Biochemist: The target is the chaperone protein HtpG from Pseudomonadota: MKGQETRGFQSEVKQLLHLMIHSLYSNKEIFLRELISNASDAADKLRFRALSNPDLYEGDGELRVRVSFDKDKRTLTIADNGVGMNRDEVIDHLGTIAKSGTKSFLESMGSDQAKDSQLIGQFGVGFYSAFIVADKVTVRTRAAGDKPENGVFWESAGEGEYTVADITKNDRGTEINLTPA

The starting antibody Fv is: VH: QVQLQESGPGLVKPSETLSLTCTVSGGSIKNKGYSWGWIRQPPGKGLEWIGSIDPFGYTNYNPSLKSRVTISVDTSKNQFSLKMNSMTAADTAVYYCARDSKLPDPNNPNKDYYALAYWGQGTLVTVSS VL: QSALTQPPSVSGAPGQRVAISCTGSSANFGPGNYIHWYQQLPRTAPKLLIYGNSNRPSGVPDRFSGSQSGTSASLVITGLQPEDEADYFCQSAKFFPPNDVFGTGTKVTVL

The two are predicted to dock like this:
């Protein structure tokens, strides 16, 4: 892997992860809904952008969201062939919350599990719910219309840090692999 | 089953830094469902919460102690630690480590509480010249 | 932050009922704050007795009960036993962000 580096989680990400584990522990299945929703949103974003640039489909206009389980590896995979992410986007969204209003959002949390779940989805940080069920989360992604050599690897065991690197990913979109405890 | 054991010096000089370690056995400090806390009790007096840390590195401290406290975790040793700067005689106390555990509400399946369900035996730290 | 206020001591004969009050400010009792109670036998670490205002952990006898209203909480011991002689501490625990405040402690004496 090229350009591999290890980075610490942003303080606000640590706060959100703590909240998700402590607030959503009884509703572990929420992670799947949030990850599928993110994959669907990625497909919708590509469909919208492709209205003015059809080449973003890269010859495959059939948008897909897939959920699979590998019994031998004991891993759950959620994958899409949507808009994907470049390295800067991965760093901005995975291990960092690069959004205004994050402090206000976190301050409104902690009183009701159902309300918290809804707010997490509305604020667009549902990815982090993967850590409710997984000891390790791996993301492989490549932005639509970008070169296969500009794929991005992201991985964390949830110990306050993550690894990011460049990879080759021939297919556009995002693949998330969950390794359970 | 899970056991916590404090270790560190029993005597600290004024103005120096206290360093305590809590060793966890019978359970993993990586378990995301728990937080790990430090509490102290001056001799013959009540309990004072110092702070907590979780496996993601999220820390919270008692506002009155925050400027002099650092709590950290070492997952490779299954330990978490307390450092407290600028010790004075008023800091003489028994220091406890504890696990902040998730406990269900029997009447609401969507509600959980966090309480200090497991404690170490405590270690006396005396601040004296 | 100030400790929660508890009476310094209460006493009762075996079989009697005793109640321990725990009072604080709205900051300690508002939404997202929960009251826990701990029993501390002489020369031992505290033991969780009541959590989430009124719930008993497994192994705690049903003669112990907790309640909360307004800026006050109460621990009640019915059928007082000699082994209940201990110090009792309430705790206000904020769910998020975590912040814990203990009470001043109450010594229960069994006559």
């Amino acid at each position: 892997m090229k350009g591999q580096e290890t980075r610490g989680f942003q303080s606000e990400v640590k706060q959100l992860l703590h909240l998700m584990i402590h607030s959503l522990y009884s509703n572990k299945e929420i992670f799947l809904r949030e990850l599928i929703s993110n994959a669907s949103d990625a497909a919708d974003k590509l469909r919208f952008r492709a209205l003015s640039n059809p080449d973003l489909y890269e010859g495959d206009g059939e948008l897909r969201v897939r959920v699979s389980f590998d019994k031998d590896k004991r891993t759950l995979t959620i994958a899409d062939n949507g808009v994907g992410m470049n390295r800067d986007e991965v760093i901005d969204h995975l291990g960092t919350i690069a959004k205004s209003g994050t402090k206000s959002f976190l301050e409104s949390m902690g009183s009701d599990q159902a309300k918290d779940s809804q707010l997490i989805g509305q604020f667009g940080v549902g990815f982090y719910s993967a850590f409710i069920v997984a000891d390790k989360v791996t993301v492989r992604t490549r932005a639509a219309g970008d070169k296969p050599e500009n794929g991005v690897f992201w991985e964390s065991a949830g110990e306050g840090e993550y690894t990011v690197a460049d990879i080759t990913k021939n297919d556009r979109g995002t693949e998330i692999n969950l390794t359970p405890a | 089953q899970v056991q916590l054991q404090e270790s560190g010096p029993g005597l600290v000089k004024p103005s120096e830094t206290l360093s305590l370690t809590c060793t966890v056995s019978g359970g993993s400090i990586k378990n995301k469902g728990y937080s790990w806390g430090w509490i102290r009790q001056p001799p013959g007096k009540g309990l004072e919460w110092i702070g907590s840390i979780d496996p993601f590195g999220y820390t919270n401290y008692n506002p009155s102690l925050k400027s002099r406290v650092t709590i950290s975790v070492d997952t490779s040793k299954n330990q978490f630690s307390l450092k407290m700067n600028s010790m004075t005689a008023a800091d003489t106390a028994v220091y406890y480590c504890a696990r902040d555990s998730k406990l269900p509400d029997p009447n609401n399946p969507n509600k959980d509480y966090y309480a200090l369900a497991y404690w170490g035996q405590g270690t006396l730290v005396t601040v004296s010249s | 932050q100030s400790a929660l206020t508890q009476p310094p001591s209460v006493s009762g004969a075996p079989g009697q009922r005793v109640a321990i009050s725990c009072t604080g400010s709205s900051a300690n009792f508002g939404p997202g704050n929960y009251i826990h109670w701990y029993q501390q036998l002489p020369r031992t670490a505290p033991k969780l007795l009541i959590y989430g205002n009124s719930n008993r952990p497994s192994g705690v006898p049903d003669r112990f009960s907790g309640s909360q209203s307004g800026t006050s909480a109460s621990l009640v011991i019915t059928g007082l036993q000699p082994e209940d002689e201990a110090d009792y501490f309430c705790q206000s625990a904020k769910f998020f962000p975590p912040n814990d405040v203990f009470g001043t402690g109450t010594k229960v004496t069994v006559l």

Structural biologist: All structures and binding outcomes here are computed predictions, not assay measurements.

Biochemist: With each chain numbered sequentially, what does light Phe96 to Thr, in CDR-L3, do?

Structural biologist: Predicted binding is essentially unchanged, and the starting design remains the parent sequence. The phenyl ring lies against target helix residues Gln15, His18 and Leu19. Threonine reaches only Leu19, which suggests that a small nonpolar contact can suffice here.

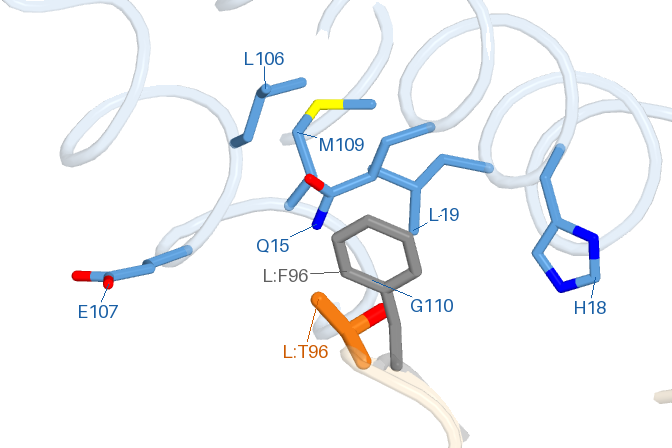
Light Phe96 to Thr near target Gln15, His18 and Leu19, with the old side chain gray, the new one orange and target residues blue. Throughout, dashed lines are the polar contacts of just the one model drawn; some don't hold up in repeat predictions, and the text doesn't count them.

Biochemist: What about heavy Pro55 to Ala in CDR-H2, with heavy Asp112 to Arg in CDR-H3?

Structural biologist: Predicted binding is improved, and both edits are carried forward. Like proline, the alanine only grazes target Gly158 and Glu159. The aspartate brushes target Gln113, whereas the arginine finds no lasting partner. Light Phe96 gains contact with target Leu106, so the benefit may be indirect, and neither edit can be credited alone.

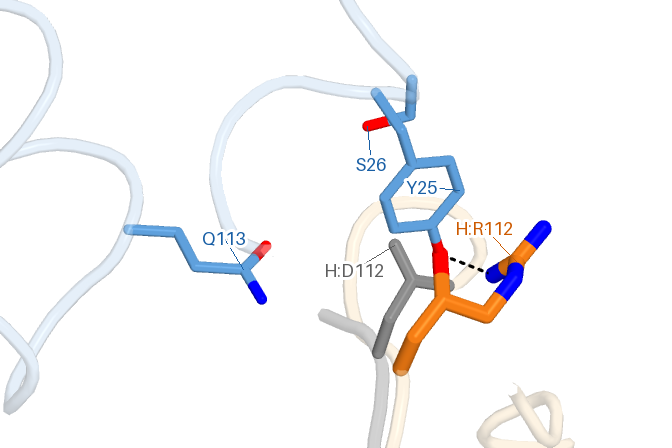
Heavy Asp112 to Arg, with target Tyr25, Ser26 and Gln113.

Biochemist: How does light Phe96 to Tyr fare?

Structural biologist: It is far inferior to the parent sequence by the score. Tyrosine still meets target Leu19 and Leu106 and hydrogen-bonds to Gln15, but loses the packing against Gln15 and His18. Accommodating the hydroxyl may displace the ring, a problem the smaller threonine would avoid.

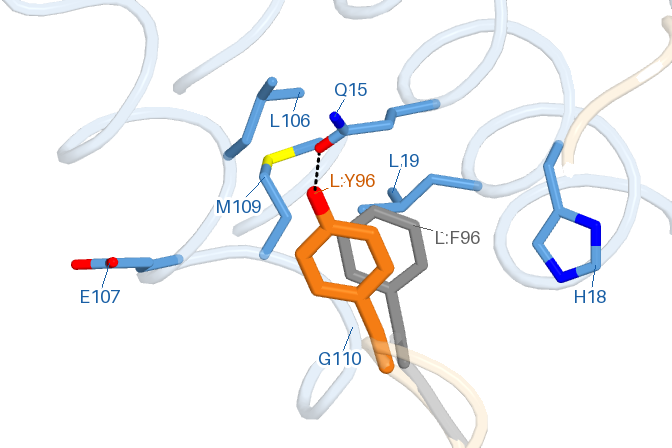
Light Phe96 to Tyr, with target Gln15, His18, Leu19 and Leu106.

Biochemist: And heavy Asp54 to Tyr in CDR-H2, with light Pro98 to Tyr in CDR-L3?

Structural biologist: Predicted binding is greatly reduced. In the parent sequence, the aspartate hydrogen-bonds to target His18, which the proline touches lightly. Two bulky rings might crowd that histidine, but the edited complex is too uncertain to show new contacts.

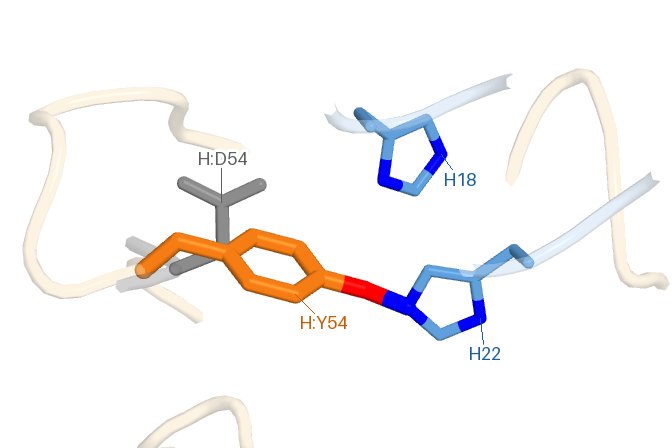
Heavy Asp54 to Tyr, with target His18 and His22.

Biochemist: What happens with heavy Tyr114 to Asp, in CDR-H3?

Structural biologist: The antibody is predicted to bind much more weakly. The tyrosine rests against target His22 and hydrogen-bonds to its backbone, while the variant has no reliable placement. A short, charged aspartate probably supplies neither the ring's surface nor its reach.

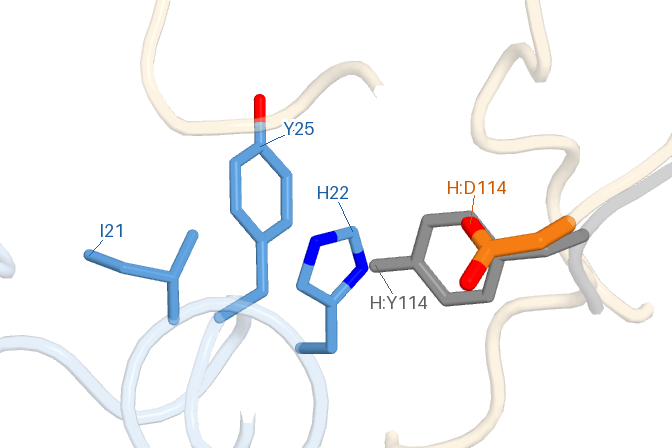
Heavy Tyr114 to Asp, with target Ile21, His22 and Tyr25.

Biochemist: Suppose heavy Phe56 to Tyr, in CDR-H2, accompanies heavy Tyr114 to Asn?

Structural biologist: That pair is far inferior by the score. Heavy Phe56 normally sits against target Leu17, His18, Ile21 and Gly158, a largely nonpolar patch where a hydroxyl may be costly to bury. Asparagine removes the ring that covers target His22. Without a trustworthy model of the complex, either edit could be responsible.

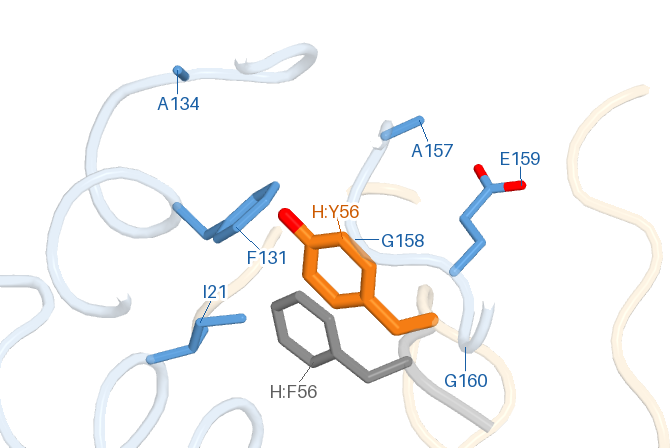
Heavy Phe56 to Tyr, with target Ile21, Phe131 and Gly158.

Biochemist: What comes of heavy Asp54 to Tyr with heavy Arg112 to Lys?

Structural biologist: Predicted binding is sharply reduced, and the new contacts cannot be placed reliably. Lysine preserves the charge at a position lacking a stable partner, whereas tyrosine replaces the hydrogen-bond partner of target His18. Both pairs containing heavy Tyr54 fare poorly, which casts suspicion on it without isolating it.

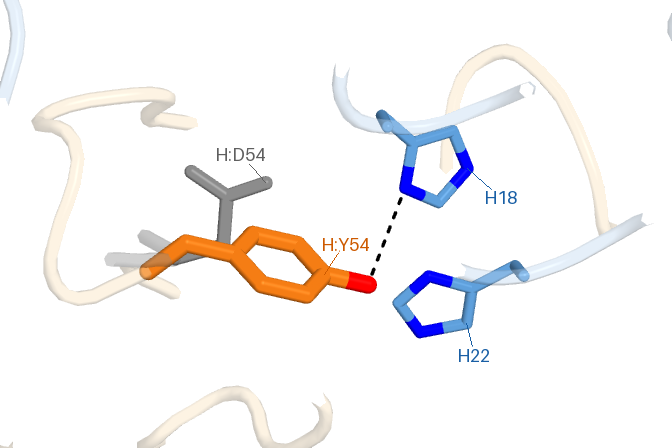
Heavy Asp54 to Tyr, beside target His18 and His22.

Biochemist: How about heavy Pro109 to Leu, in CDR-H3, with light Phe96 to Asp?

Structural biologist: This design is predicted to bind far more weakly, with no dependable bound arrangement. The proline only skims target Ser26, but the phenylalanine covers target Gln15, His18, Leu19 and Leu106. A carboxylate beside those leucines is plausibly unfavorable, although the heavy edit may contribute.

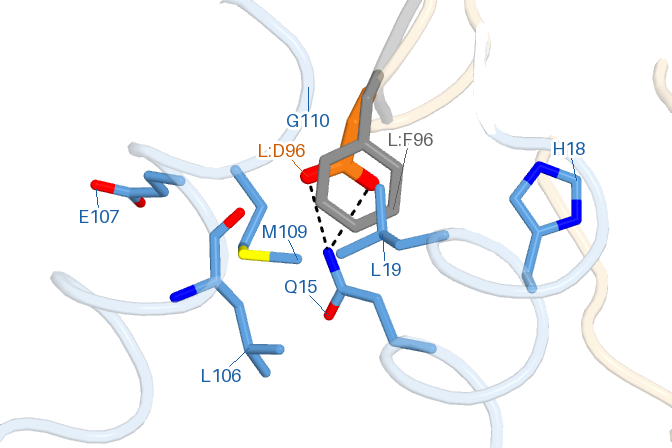
Light Phe96 to Asp, with target Gln15, His18, Leu19 and Leu106.

Biochemist: What follows from heavy Lys30 to Arg in CDR-H1 and heavy Gly57 to Ser in CDR-H2?

Structural biologist: Predicted binding is greatly improved, and both edits enter the parent sequence. Arginine turns lysine's marginal contact with target Glu159 into a salt bridge. Serine hydrogen-bonds to that glutamate's backbone, where glycine merely brushes target Lys14. Heavy framework Thr75 also engages target Glu159, and heavy Lys32 meets target Phe131. Holding the glutamate by both side chain and backbone may anchor this loop, though each edit's share is unknown.

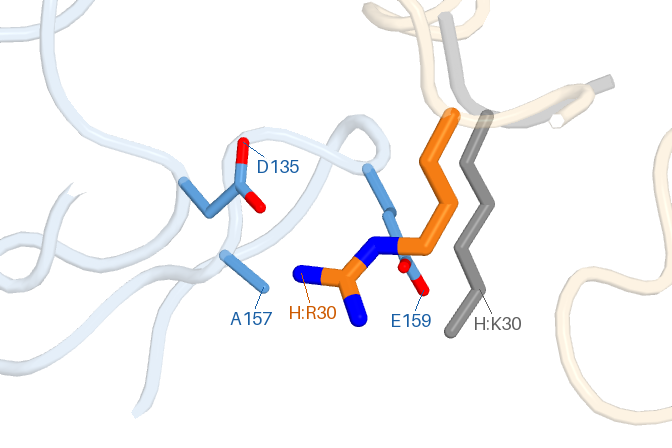
Heavy Lys30 to Arg, with target Asp135, Ala157 and Glu159.

Biochemist: And heavy Gly33 to Ala in CDR-H1, with light Gly32 to Pro in CDR-L1?

Structural biologist: By the score, this trial is inferior. Alanine retains glycine's faint contact with target Ile21 and His22, while proline gives up a light touch on target Gly110 and Ser111. Target Tyr25 gains heavy Lys102 as a neighbor but loses heavy Arg112 and hydrogen bonds with the backbones of heavy Asn110 and Lys111. Replacing flexible glycines may shift CDR-H3.

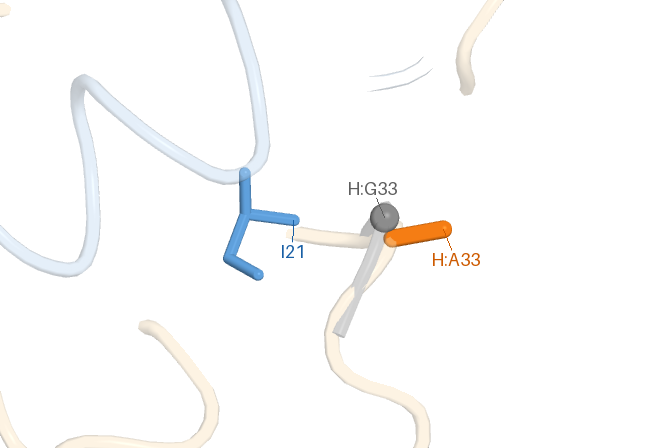
Heavy Gly33 to Ala, with target Ile21.

Biochemist: What does heavy Phe56 to Ile do?

Structural biologist: It greatly reduces predicted binding. Phenylalanine spans target Leu17, Ile21, Phe131 and Gly158, whereas isoleucine reaches only Leu17 and His18. Heavy Ser57 and Thr75 lose their hydrogen bonds to target Glu159, and extra packing by light Phe95 does not compensate. Hydrophobicity alone seems insufficient, and the flat ring's shape probably matters.

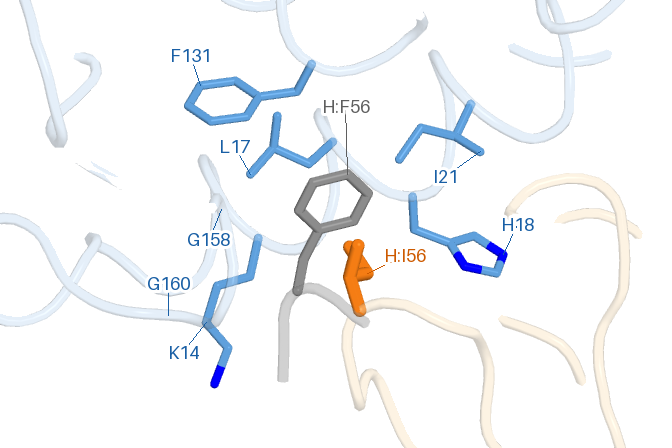
Heavy Phe56 to Ile, with target Leu17, His18, Ile21 and Phe131.

Biochemist: How do heavy Gly33 to Ala and heavy Ala55 to Arg fare together?

Structural biologist: They are far inferior by the score. Heavy Ala33 still only grazes target Ile21 and His22. Arginine replaces alanine's faint loop contacts with salt bridges to target Asp135 and Glu159 and a hydrogen bond to the Ala157 backbone. However, hydrogen bonds from heavy Lys32 to target Ala134 and heavy Arg112 to target Gln113 disappear, as does contact between light Pro31 and target Ser111. This exchange does not clearly explain so large a drop.

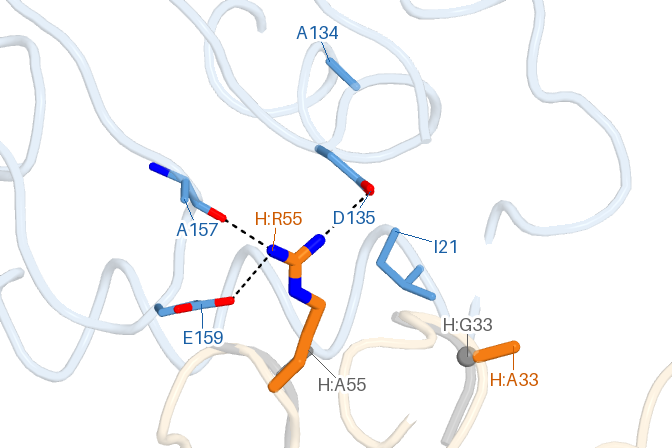
Heavy Ala55 to Arg and Gly33 to Ala, with target Ile21, Asp135, Ala157 and Glu159.

Biochemist: What about heavy Gly33 to Tyr with heavy Tyr58 to Gln, the latter in CDR-H2?

Structural biologist: Much weaker binding is predicted, and the bound geometry is uncertain. Heavy Tyr58 ordinarily lies along target Lys14, Gln15 and His18, a surface glutamine may cover poorly. A ring replacing glycine could also crowd target Ile21 and His22, and the trial cannot separate these effects.

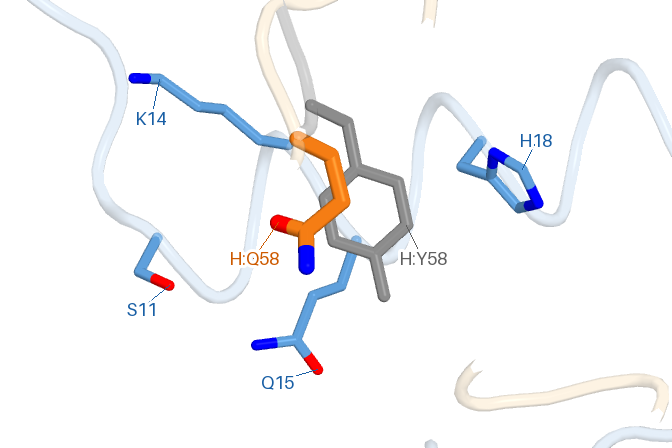
Heavy Tyr58 to Gln, with target Lys14, Gln15 and His18.

Biochemist: And heavy Pro109 to Phe with heavy Lys111 to Ala, both in CDR-H3?

Structural biologist: Predicted binding is strongly reduced. The proline brushes target Tyr25 and the lysine's backbone hydrogen-bonds to it, but neither replacement holds a target contact. Heavy Asn110 also releases that tyrosine, and heavy Thr75 leaves target Glu159. Since alanine has the same backbone groups as lysine, an altered loop shape is a plausible cause.

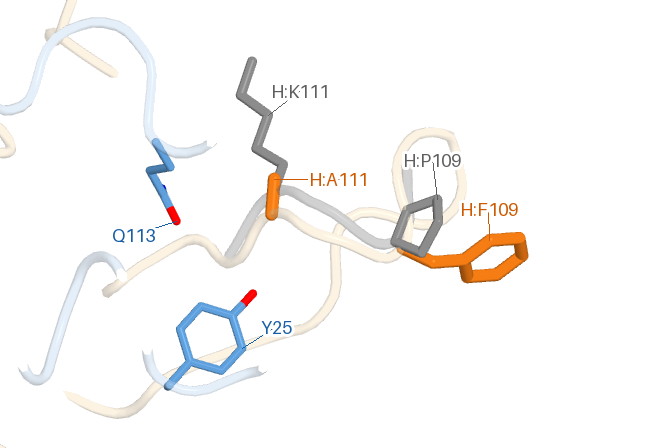
Heavy Lys111 to Ala and Pro109 to Phe, with target Tyr25 and Gln113.

Biochemist: What happens with heavy Ser57 to Arg?

Structural biologist: The antibody is predicted to bind more tightly, and the edit is kept. Serine's hydrogen bond to the target Glu159 backbone gives way to a salt bridge with its carboxylate and packing along target Glu159 and Gly160. Heavy Phe56 also gains target His18. The long, positive side chain apparently outweighs the loss of heavy Thr75's contacts with that glutamate.

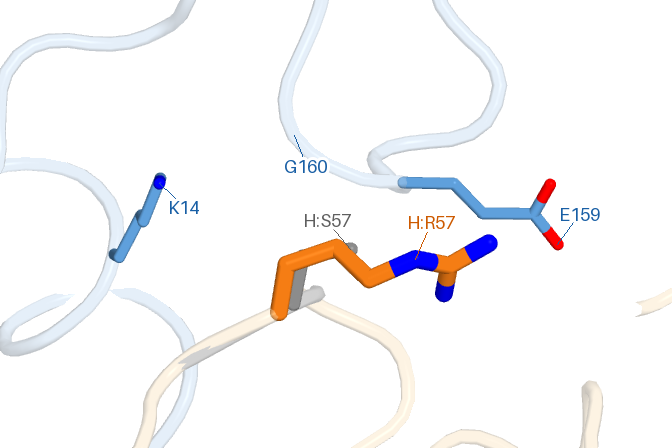
Heavy Ser57 to Arg, with target Lys14, Glu159 and Gly160.

Biochemist: Which design is best overall?

Structural biologist: The one carrying heavy Lys30 to Arg, Pro55 to Ala, Gly57 to Arg and Asp112 to Arg. It is far superior to the start by the score, with a confidently predicted interface: VH: QVQLQESGPGLVKPSETLSLTCTVSGGSIRNKGYSWGWIRQPPGKGLEWIGSIDAFRYTNYNPSLKSRVTISVDTSKNQFSLKMNSMTAADTAVYYCARDSKLPDPNNPNKRYYALAYWGQGTLVTVSS VL: QSALTQPPSVSGAPGQRVAISCTGSSANFGPGNYIHWYQQLPRTAPKLLIYGNSNRPSGVPDRFSGSQSGTSASLVITGLQPEDEADYFCQSAKFFPPNDVFGTGTKVTVL

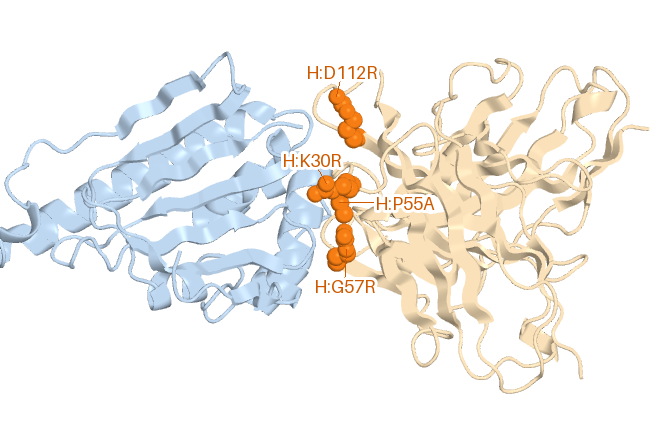
The final complex, with the target pale blue, the antibody pale orange and side chains that differ from the start as orange spheres.

Biochemist: So what does this target want from a binder?

Structural biologist: The predictions favor arginines at heavy positions 30 and 57 around target Glu159, with heavy Lys32 pairing with target Asp135. Along the target helix from Lys14 to Ser23, they favor keeping the rings of heavy Phe56, Tyr58 and Tyr114, plus heavy Asp54 for its hydrogen bond to target His18. Single edits support heavy Arg57, Phe56 and Tyr114 most directly. Light Phe95 and Phe96 add nonpolar cover, though threonine is tolerated at light 96 in the starting design.

They disfavor tyrosine at light 96, isoleucine at heavy 56 and aspartate at heavy 114. Paired edits also caution against bulk at heavy 33 or 54, negative charge at light 96 and disturbing CDR-H3 near target Tyr25. Positive charge seems to need the right placement, since the design with heavy Arg55 gains salt bridges yet is predicted to bind far more weakly.